# Tuning a nanobody against a polymer-forming cytoskeletal protein

The target is a polymer-forming cytoskeletal protein from a Tissierellia bacterium.

Target sequence: MARYKNEYTTRNIDSLTGENIRIIGKVEGTGNLRIDGYIEGDIDYKGDVVISETGRVKGNISCSNITISGVVEGNVNATGKLVIMETGKLTGDVEVFNIVINDNGFFHGTCKMRANKPLENEASEESFS

Starting nanobody, numbered sequentially along the chain: QVQLQESGGGLVQAGGSLRLSCAASERTFSSMTAGWFRQAPGREREFLAQINAKGGLRYYAESVKDRTTISRDNAKNTVYLEMNNLNADDTGIYFCAATSKSGILTAGDFTYWGQGTQVTVSS

Here is the predicted structure of the unmutated complex.
């Protein structure tokens, strides 16, 4: 675990629990988000999103990087990388810089890959938090 | 143990705006998830918004997401709800709630509840 060089891994991870609860609405925020339950609605998160094996999202996701081990039905707009893990399923259209689909990962939809890499300009300096 | 007190309710004109406050008796409130709910006569309590302890994760019900903002000021031990473009359907009792649980939660997850503040929207 600690072999990561991920600077955000230890600081600000929000976890969404309540996996048997249907949540309908909008989620927004900053930092890194882990989804273990069911959400129906849009997610607008400044940071990385992880959909765990128990996580299910029906709606659109806007984020930095995203890793999907659960089920997503909807569109994904990631400024960076989308990774669909072995257990992950994504149905919808994606706009990403990079896409990785691991063995047995499922993707059905269209993928538009950005021509340019995400740059430092996003909000790293202009926005205050 | 944690006592919650809502304020800022009352009579509001349709099309107007509302700002509610929820003050807590204990500083542990700043380590809790807070939420706002409302209840119209004869109807079930409706979730409006919730905010985590640090304020960085906010969740809004679909029906009010475009006109509602939840925020908190932990130095004042207070959580706020702003709602714009009010209409008659917004009439009801507004409740503040809190819990030590994390994540996106439903009403059953909230341990502490305020007494509520009445909001009446006139046409």
């Amino acid at each position: 675990m600690a072999r990561y060089k991920n600077e955000y891994t230890t600081r600000n991870i929000d976890s969404l629990t309540g996996e048997n609860i249907r949540i309908i609405g909008k989620v927004e925020g900053t930092g890194n988000l882990r989804i273990d339950g069911y959400i129906e609605g849009d997610i607008d998160y400044k940071g990385d999103v992880v959909i765990s094996e128990t996580g299910r999202v029906k709606g659109n996701i806007s984020c930095s990087n995203i890793t999907i081990s659960g089920v997503v039905e909807g569109n994904v707009n990631a400024t960076g990388k989308l990774v669909i893990m072995e257990t992950g399923k994504l149905t919808g259209d994606v706009e990403v810089f990079n896409i990785v689909i691991n063995d047995n990962g499922f993707f059905h939809g269209t993928c538009k890959m950005r021509a340019n890499k995400p740059l430092e300009n996003e909000a790293s300096e202009e926005s205050f938090s | 143990q944690v006592q919650l007190q809502e304020s800022g309710g009352g009579l509001v004109q349709a099309g107007g705006s509302l700002r509610l406050s929820c003050a807590a008796s204990e500083r542990t409130f700043s380590s809790m998830t807070a939420g706002w709910f409302r209840q119209a006569p004869g109807r079930e309590r409706e979730f409006l918004a919730q905010i985590n302890a640090k304020g960085g994760l906010r969740y809004y019900a679909e029906s009010v997401k475009d006109r509602t903002t939840i925020s908190r000021d932990n130095a004042k031990n207070t959580v706020y709800l702003e709602m714009n473009n009010l209409n008659a359907d917004d009439t009801g009792i507004y409740f503040c709630a809190a819990t030590s649980k994390s994540g996106i939660l439903t009403a059953g997850d909230f341990t502490y509840w305020g007494q509520g503040t009445q909001v009446t929207v006139s046409s």

All structures and binding changes here are computed predictions, not measurements.

## CDR2 and the target surface around Glu28

Where does R58S stand against the starting nanobody, our baseline, in predicted binding? Far behind. In CDR2, Arg58 makes a backbone-to-backbone hydrogen bond with the target's Glu28, while its side chain lies against that glutamate and forms a salt bridge. With serine, the model finds no reliable binding arrangement. Serine could still supply the backbone bond, so the missing length and positive charge are the likely problem.

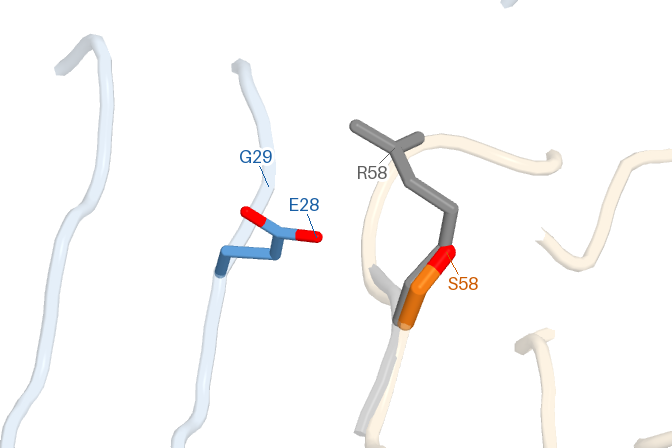
R58S beside target Glu28 and Gly29, with the old side chain in gray, the new one in orange and target residues in blue. Each close-up shows one of several predicted models, with close polar atoms joined by dashes; a bond that most other predictions lack is treated as absent in the text.

Do G56H and T106Y improve recognition of the target? No, predicted recognition worsens. Gly56 hydrogen-bonds to the target's Thr30, backbone to backbone, while Thr106 in CDR3 has no consistent contact. Both swaps add a ring, and the modelled complex becomes uncertain, but neither can be blamed individually.

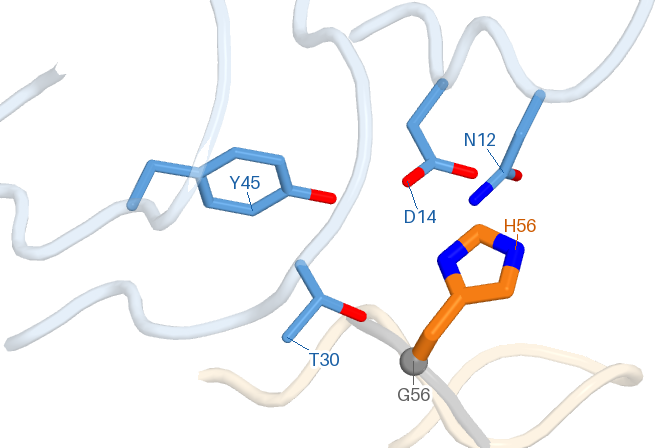
G56H laid onto the baseline's pose, near target Asp14, Thr30 and Tyr45.

Is L57Y harmful to binding? Yes, severely so in the prediction. Leu57 rests against the target's Asp14 and Tyr45, and the tyrosine design has no dependable placement. The larger side chain or its polar hydroxyl may fit poorly here, though this design cannot separate the two.

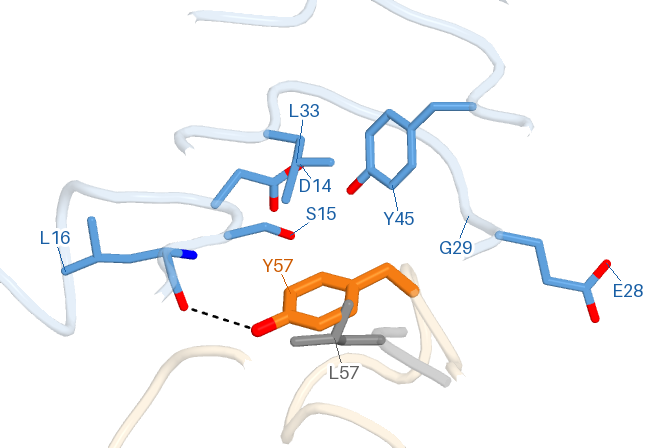
L57Y among target residues including Asp14, Leu33 and Tyr45.

Does the R58W design hold the target more tightly? Seemingly not; its predicted grip loosens sharply, and its docking is uncertain. Tryptophan offers plenty of surface, but lacks Arg58's flexibility and its charge pairing with the target's Glu28. Taken with the serine result, this suggests that bulk alone is not what the position needs.

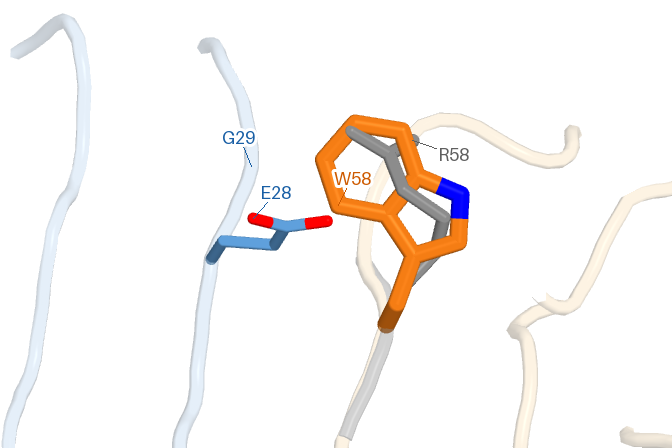
R58W laid onto the baseline's pose, beside target Glu28 and Gly29.

What does L57D do to predicted binding? Decline, and a steep one, with no trustworthy model of the complex. Aspartate puts a negative charge where Leu57 meets the target's Asp14 and Tyr45. Lost hydrophobic contact and repulsion from Asp14 are both plausible costs.

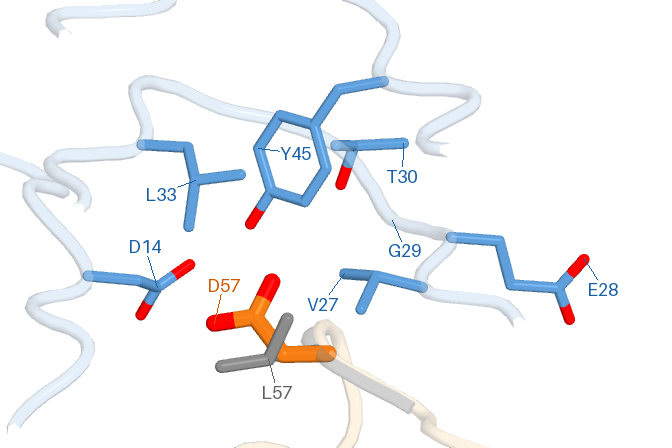
L57D laid onto the baseline's pose, near target Asp14, Leu33 and Tyr45.

## CDR3 and CDR2 around target Leu16, Ile23 and Thr30

How does a design with L57M, I104Y and D109F compare with the baseline? It is predicted to fall far behind, and its placement is unresolved. Besides altering Leu57, it replaces CDR3's Ile104, which nestles against the target's Leu16 and Ile23. Asp109 has no regular contact to lose. Disturbing either hydrophobic patch could be costly, but the swaps cannot be judged separately.

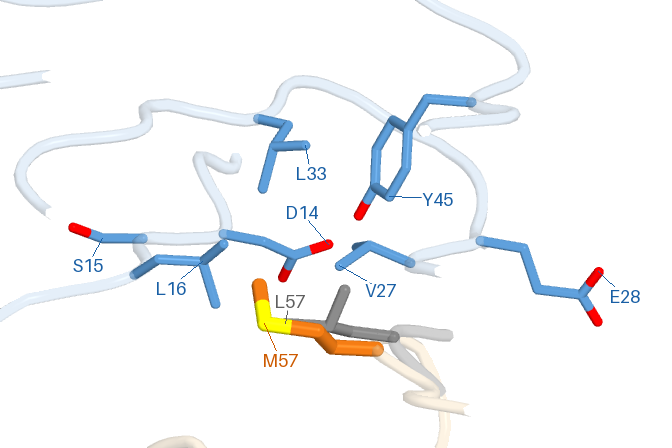
L57M with nearby target residues including Asp14, Leu16 and Tyr45.

Does S100Y help the nanobody recognize its target? No, computed recognition gets worse. Ser100 in CDR3 makes no lasting contact with the target, yet tyrosine leaves the binding arrangement in doubt. The contacts do not explain this; a change in loop shape is one possibility.

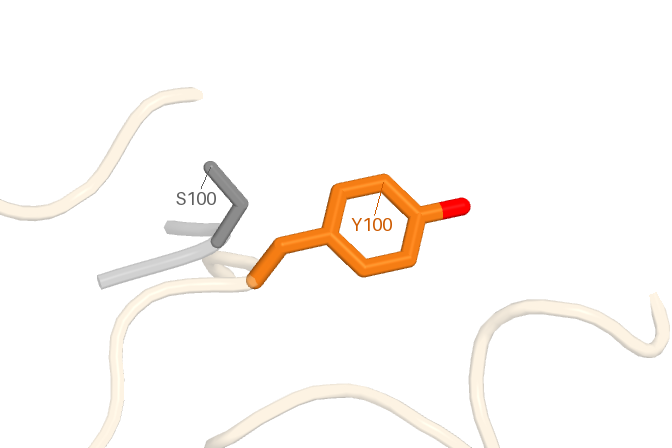
S100Y, with no target residue close enough to be drawn.

Are G56R and L105N detrimental to binding? No, together they bring a large predicted gain and become the new baseline. Arg56 keeps glycine's backbone hydrogen bond with the target's Thr30, and CDR3 position 105 has no stable contact before or after, so the contacts offer no explanation. Arginine might suit the target's acidic Asp14 nearby, or asparagine might suit an exposed spot better than leucine, but neither swap can claim the credit.

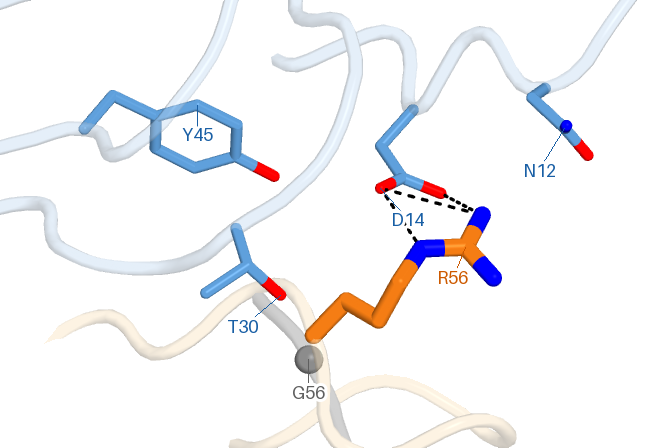
G56R near target Asn12, Asp14, Thr30 and Tyr45.

Does Y59W give a firmer hold? Seemingly yes: predicted binding improves, and the swap joins the baseline. Like the tyrosine before it, Trp59 in CDR2 lies against the target's Ile23 and Gly25 and hydrogen-bonds to the backbone of Ile24. Glycine's lack of a side chain leaves room for a flat ring, and the broader indole may cover that patch better while still donating a hydrogen bond.

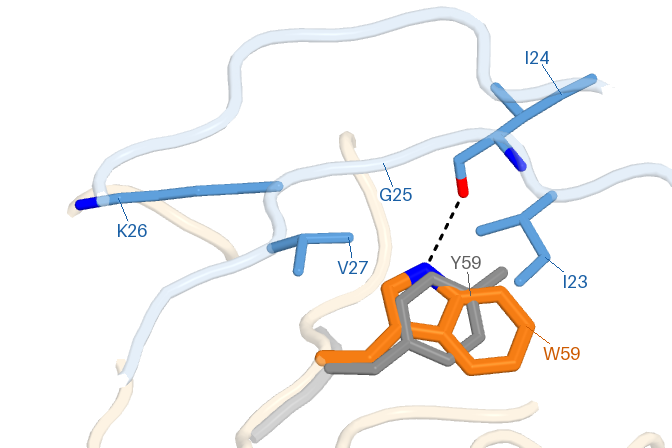
Y59W against the target strand from Ile23 to Val27.

What, in short, is the predicted effect of L57Q with I104G? A large decline, with no settled binding position. In the current baseline, Leu57 touches the target's Ser15 and Tyr45, and Ile104 touches its Thr17 and Ile23. Glutamine makes one site polar and glycine strips the side chain from the other, so either or both could weaken the hydrophobic contact.

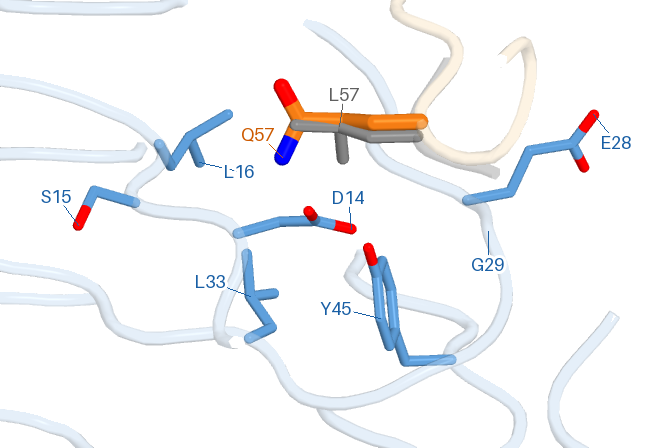
L57Q among target residues including Ser15, Leu33 and Tyr45.

## The CDR2 stretch facing target Asp14 and Tyr45

Where does R56N land relative to the baseline? About level in predicted binding, so Arg56 stays. In this baseline, the arginine leans on the target's Asp14 and Thr30 and forms a salt bridge with Asp14. Asparagine keeps the backbone pairing with Thr30, hydrogen-bonds to Asp14 and adds a side-chain bond to Thr30's backbone. These bonds seem to compensate, suggesting that a positive charge is optional here.

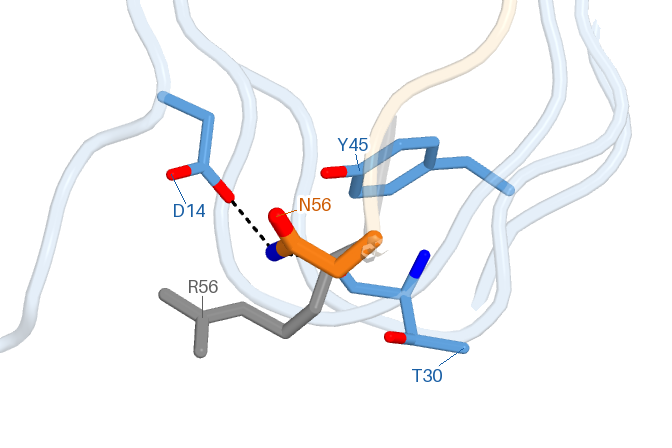
R56N beside target Asp14, Thr30 and Tyr45.

Do R56H, L57H and G103I improve recognition? No, it is predicted to worsen greatly, and the model cannot place the nanobody with confidence. The histidines replace Arg56, the partner of the target's Asp14, and Leu57, which sits against its Ser15 and Tyr45. In CDR3, isoleucine adds bulk where Gly103 only grazes the target's Ser15 and Leu16. Any of these could be responsible.

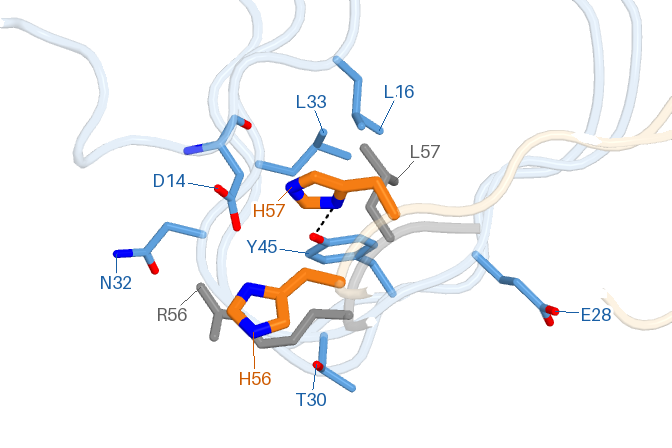
L57H and R56H near target Asp14, Thr30, Leu33 and Tyr45.

Is the combination of R56N, L57F and R58K harmful? No, it is predicted to be advantageous, and all three swaps enter the baseline. Where leucine met the target's Ser15 and Tyr45, Phe57 reaches its Val27, Leu33 and Tyr45, a more hydrophobic set of partners. Asn56 gives up the Asp14 salt bridge but bonds to the target's Thr30 backbone and, through its own backbone, to Tyr45.

Lys58 keeps the backbone bond and side-chain contact with the target's Glu28, though not the salt bridge, while framework Lys65 gains a salt bridge to the target's Asp42. Phenylalanine's fit is an attractive explanation for the gain, but that swap is not tested alone.

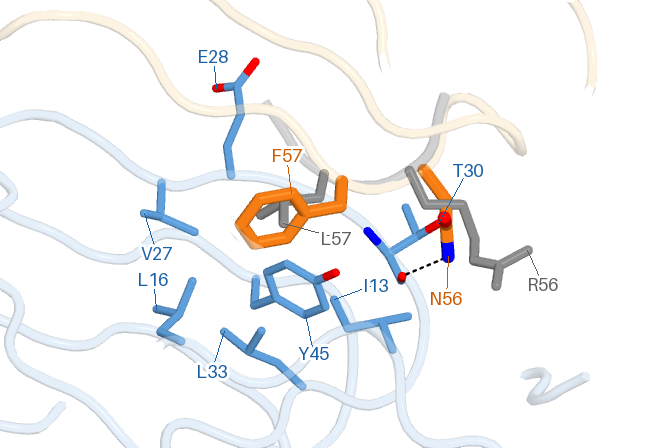
L57F and R56N among target residues including Val27, Thr30, Leu33 and Tyr45.

Does a design carrying N56T, F57Y and T106V grip more tightly? Apparently not; its predicted hold is much weaker and its docking unreliable. Threonine changes the side chain bonding to the target's Thr30, and valine replaces Thr106, which now touches the target's Ile21. Tyrosine brings a hydroxyl toward Phe57's partners, Val27, Leu33 and Tyr45. Given the earlier L57Y result, burying that hydroxyl is a reasonable suspect, though the other swaps may contribute.

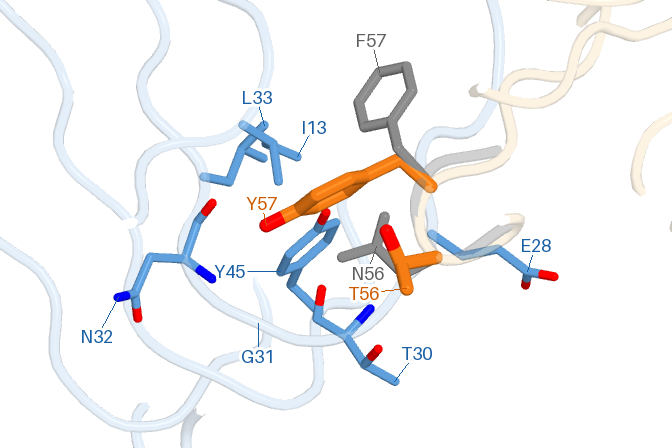
F57Y and N56T laid onto the baseline's pose, near target Thr30, Leu33 and Tyr45.

## CDR3 and the hydrophobic contacts of CDR2

How would one sum up F57L, S102R and T106W in predicted binding? A major decline. Leu57 keeps the target's Tyr45 but loses Val27 and Leu33. Trp106 loses threonine's contact with the target's Ile21, and CDR3 position 102 has no steady partner either way. The nanobody's Trp59 and framework Tyr60 also lose their hydrogen bonds to the target's Ile24 backbone and Glu28, respectively. The whole interface seems to shift, and no single swap can be held responsible.

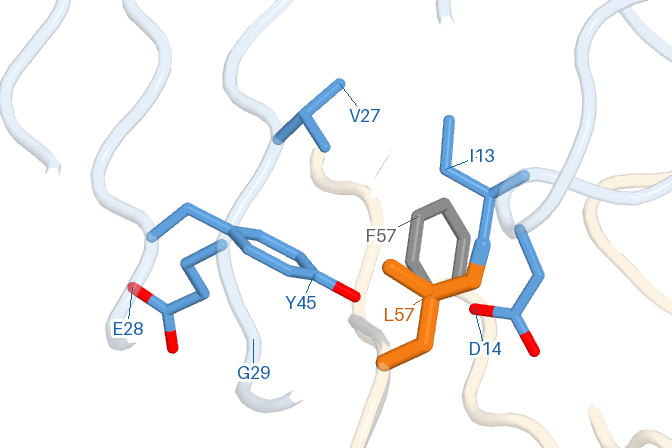
F57L with the baseline nanobody laid onto the new pose, near target Val27, Glu28 and Tyr45.

Where do W59Y, K101G and G103V leave the nanobody? Roughly level with the baseline in predicted binding, so they are not kept. Tyr59 preserves tryptophan's contacts with the target's Ile23 and Gly25 and the bond to Ile24's backbone, and also rests against Ile24. In CDR3, position 101 has no consistent contact before or after, and Val103 loses glycine's faint touch on the target's Ser15. Tryptophan's earlier advantage may be offset by the other swaps or depend on its surroundings.

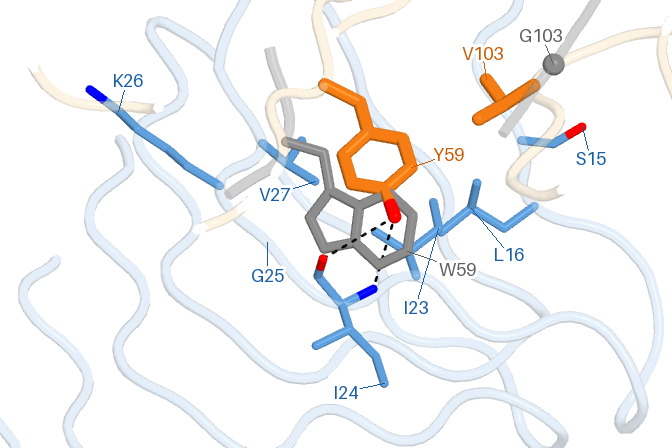
W59Y and G103V, with target Ser15, Leu16 and the strand from Ile23 to Val27.

## What this target wants

The best design carries G56N, L57F, R58K, Y59W and L105N. It has a confidently modelled interface and is predicted to bind far better than the starting nanobody.

Its sequence: QVQLQESGGGLVQAGGSLRLSCAASERTFSSMTAGWFRQAPGREREFLAQINAKGNFKWYAESVKDRTTISRDNAKNTVYLEMNNLNADDTGIYFCAATSKSGINTAGDFTYWGQGTQVTVSS

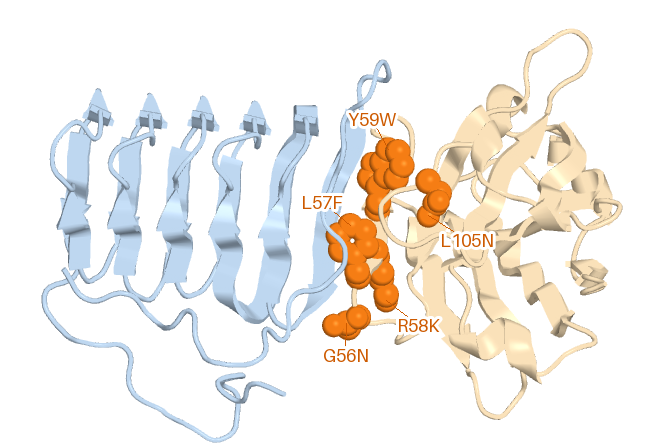
The final complex, with the target in pale blue, the nanobody in pale orange and the side chains that differ from the start as orange spheres.

The predictions favor a nanobody whose backbone at positions 56, 58 and 60 pairs with the target's Thr30, Glu28 and Lys26. Along that stretch, asparagine and arginine both suit position 56. Position 57 favors a nonpolar side chain, with phenylalanine reaching the target's Val27, Leu33 and Tyr45. Position 58 favors a long, flexible, positive residue beside Glu28, even without a salt bridge. Position 59 suits an aromatic hydrogen-bond donor over the target's Ile23 to Gly25, with tryptophan ahead in the only direct comparison.

Around this core, framework Tyr60 and Lys65 engage the target's Glu28, Lys26 and Asp42. CDR3's Ile104 and Thr106 cover its Leu16, Ile23 and Ile21, and every design replacing either scores worse, though always alongside other swaps.

The predictions argue against tyrosine or aspartate at 57, serine or tryptophan at 58, and tyrosine at 100. Glutamine, histidine or methionine at 57, and histidine or threonine at 56, appear only in losing combinations and deserve caution on that weaker evidence.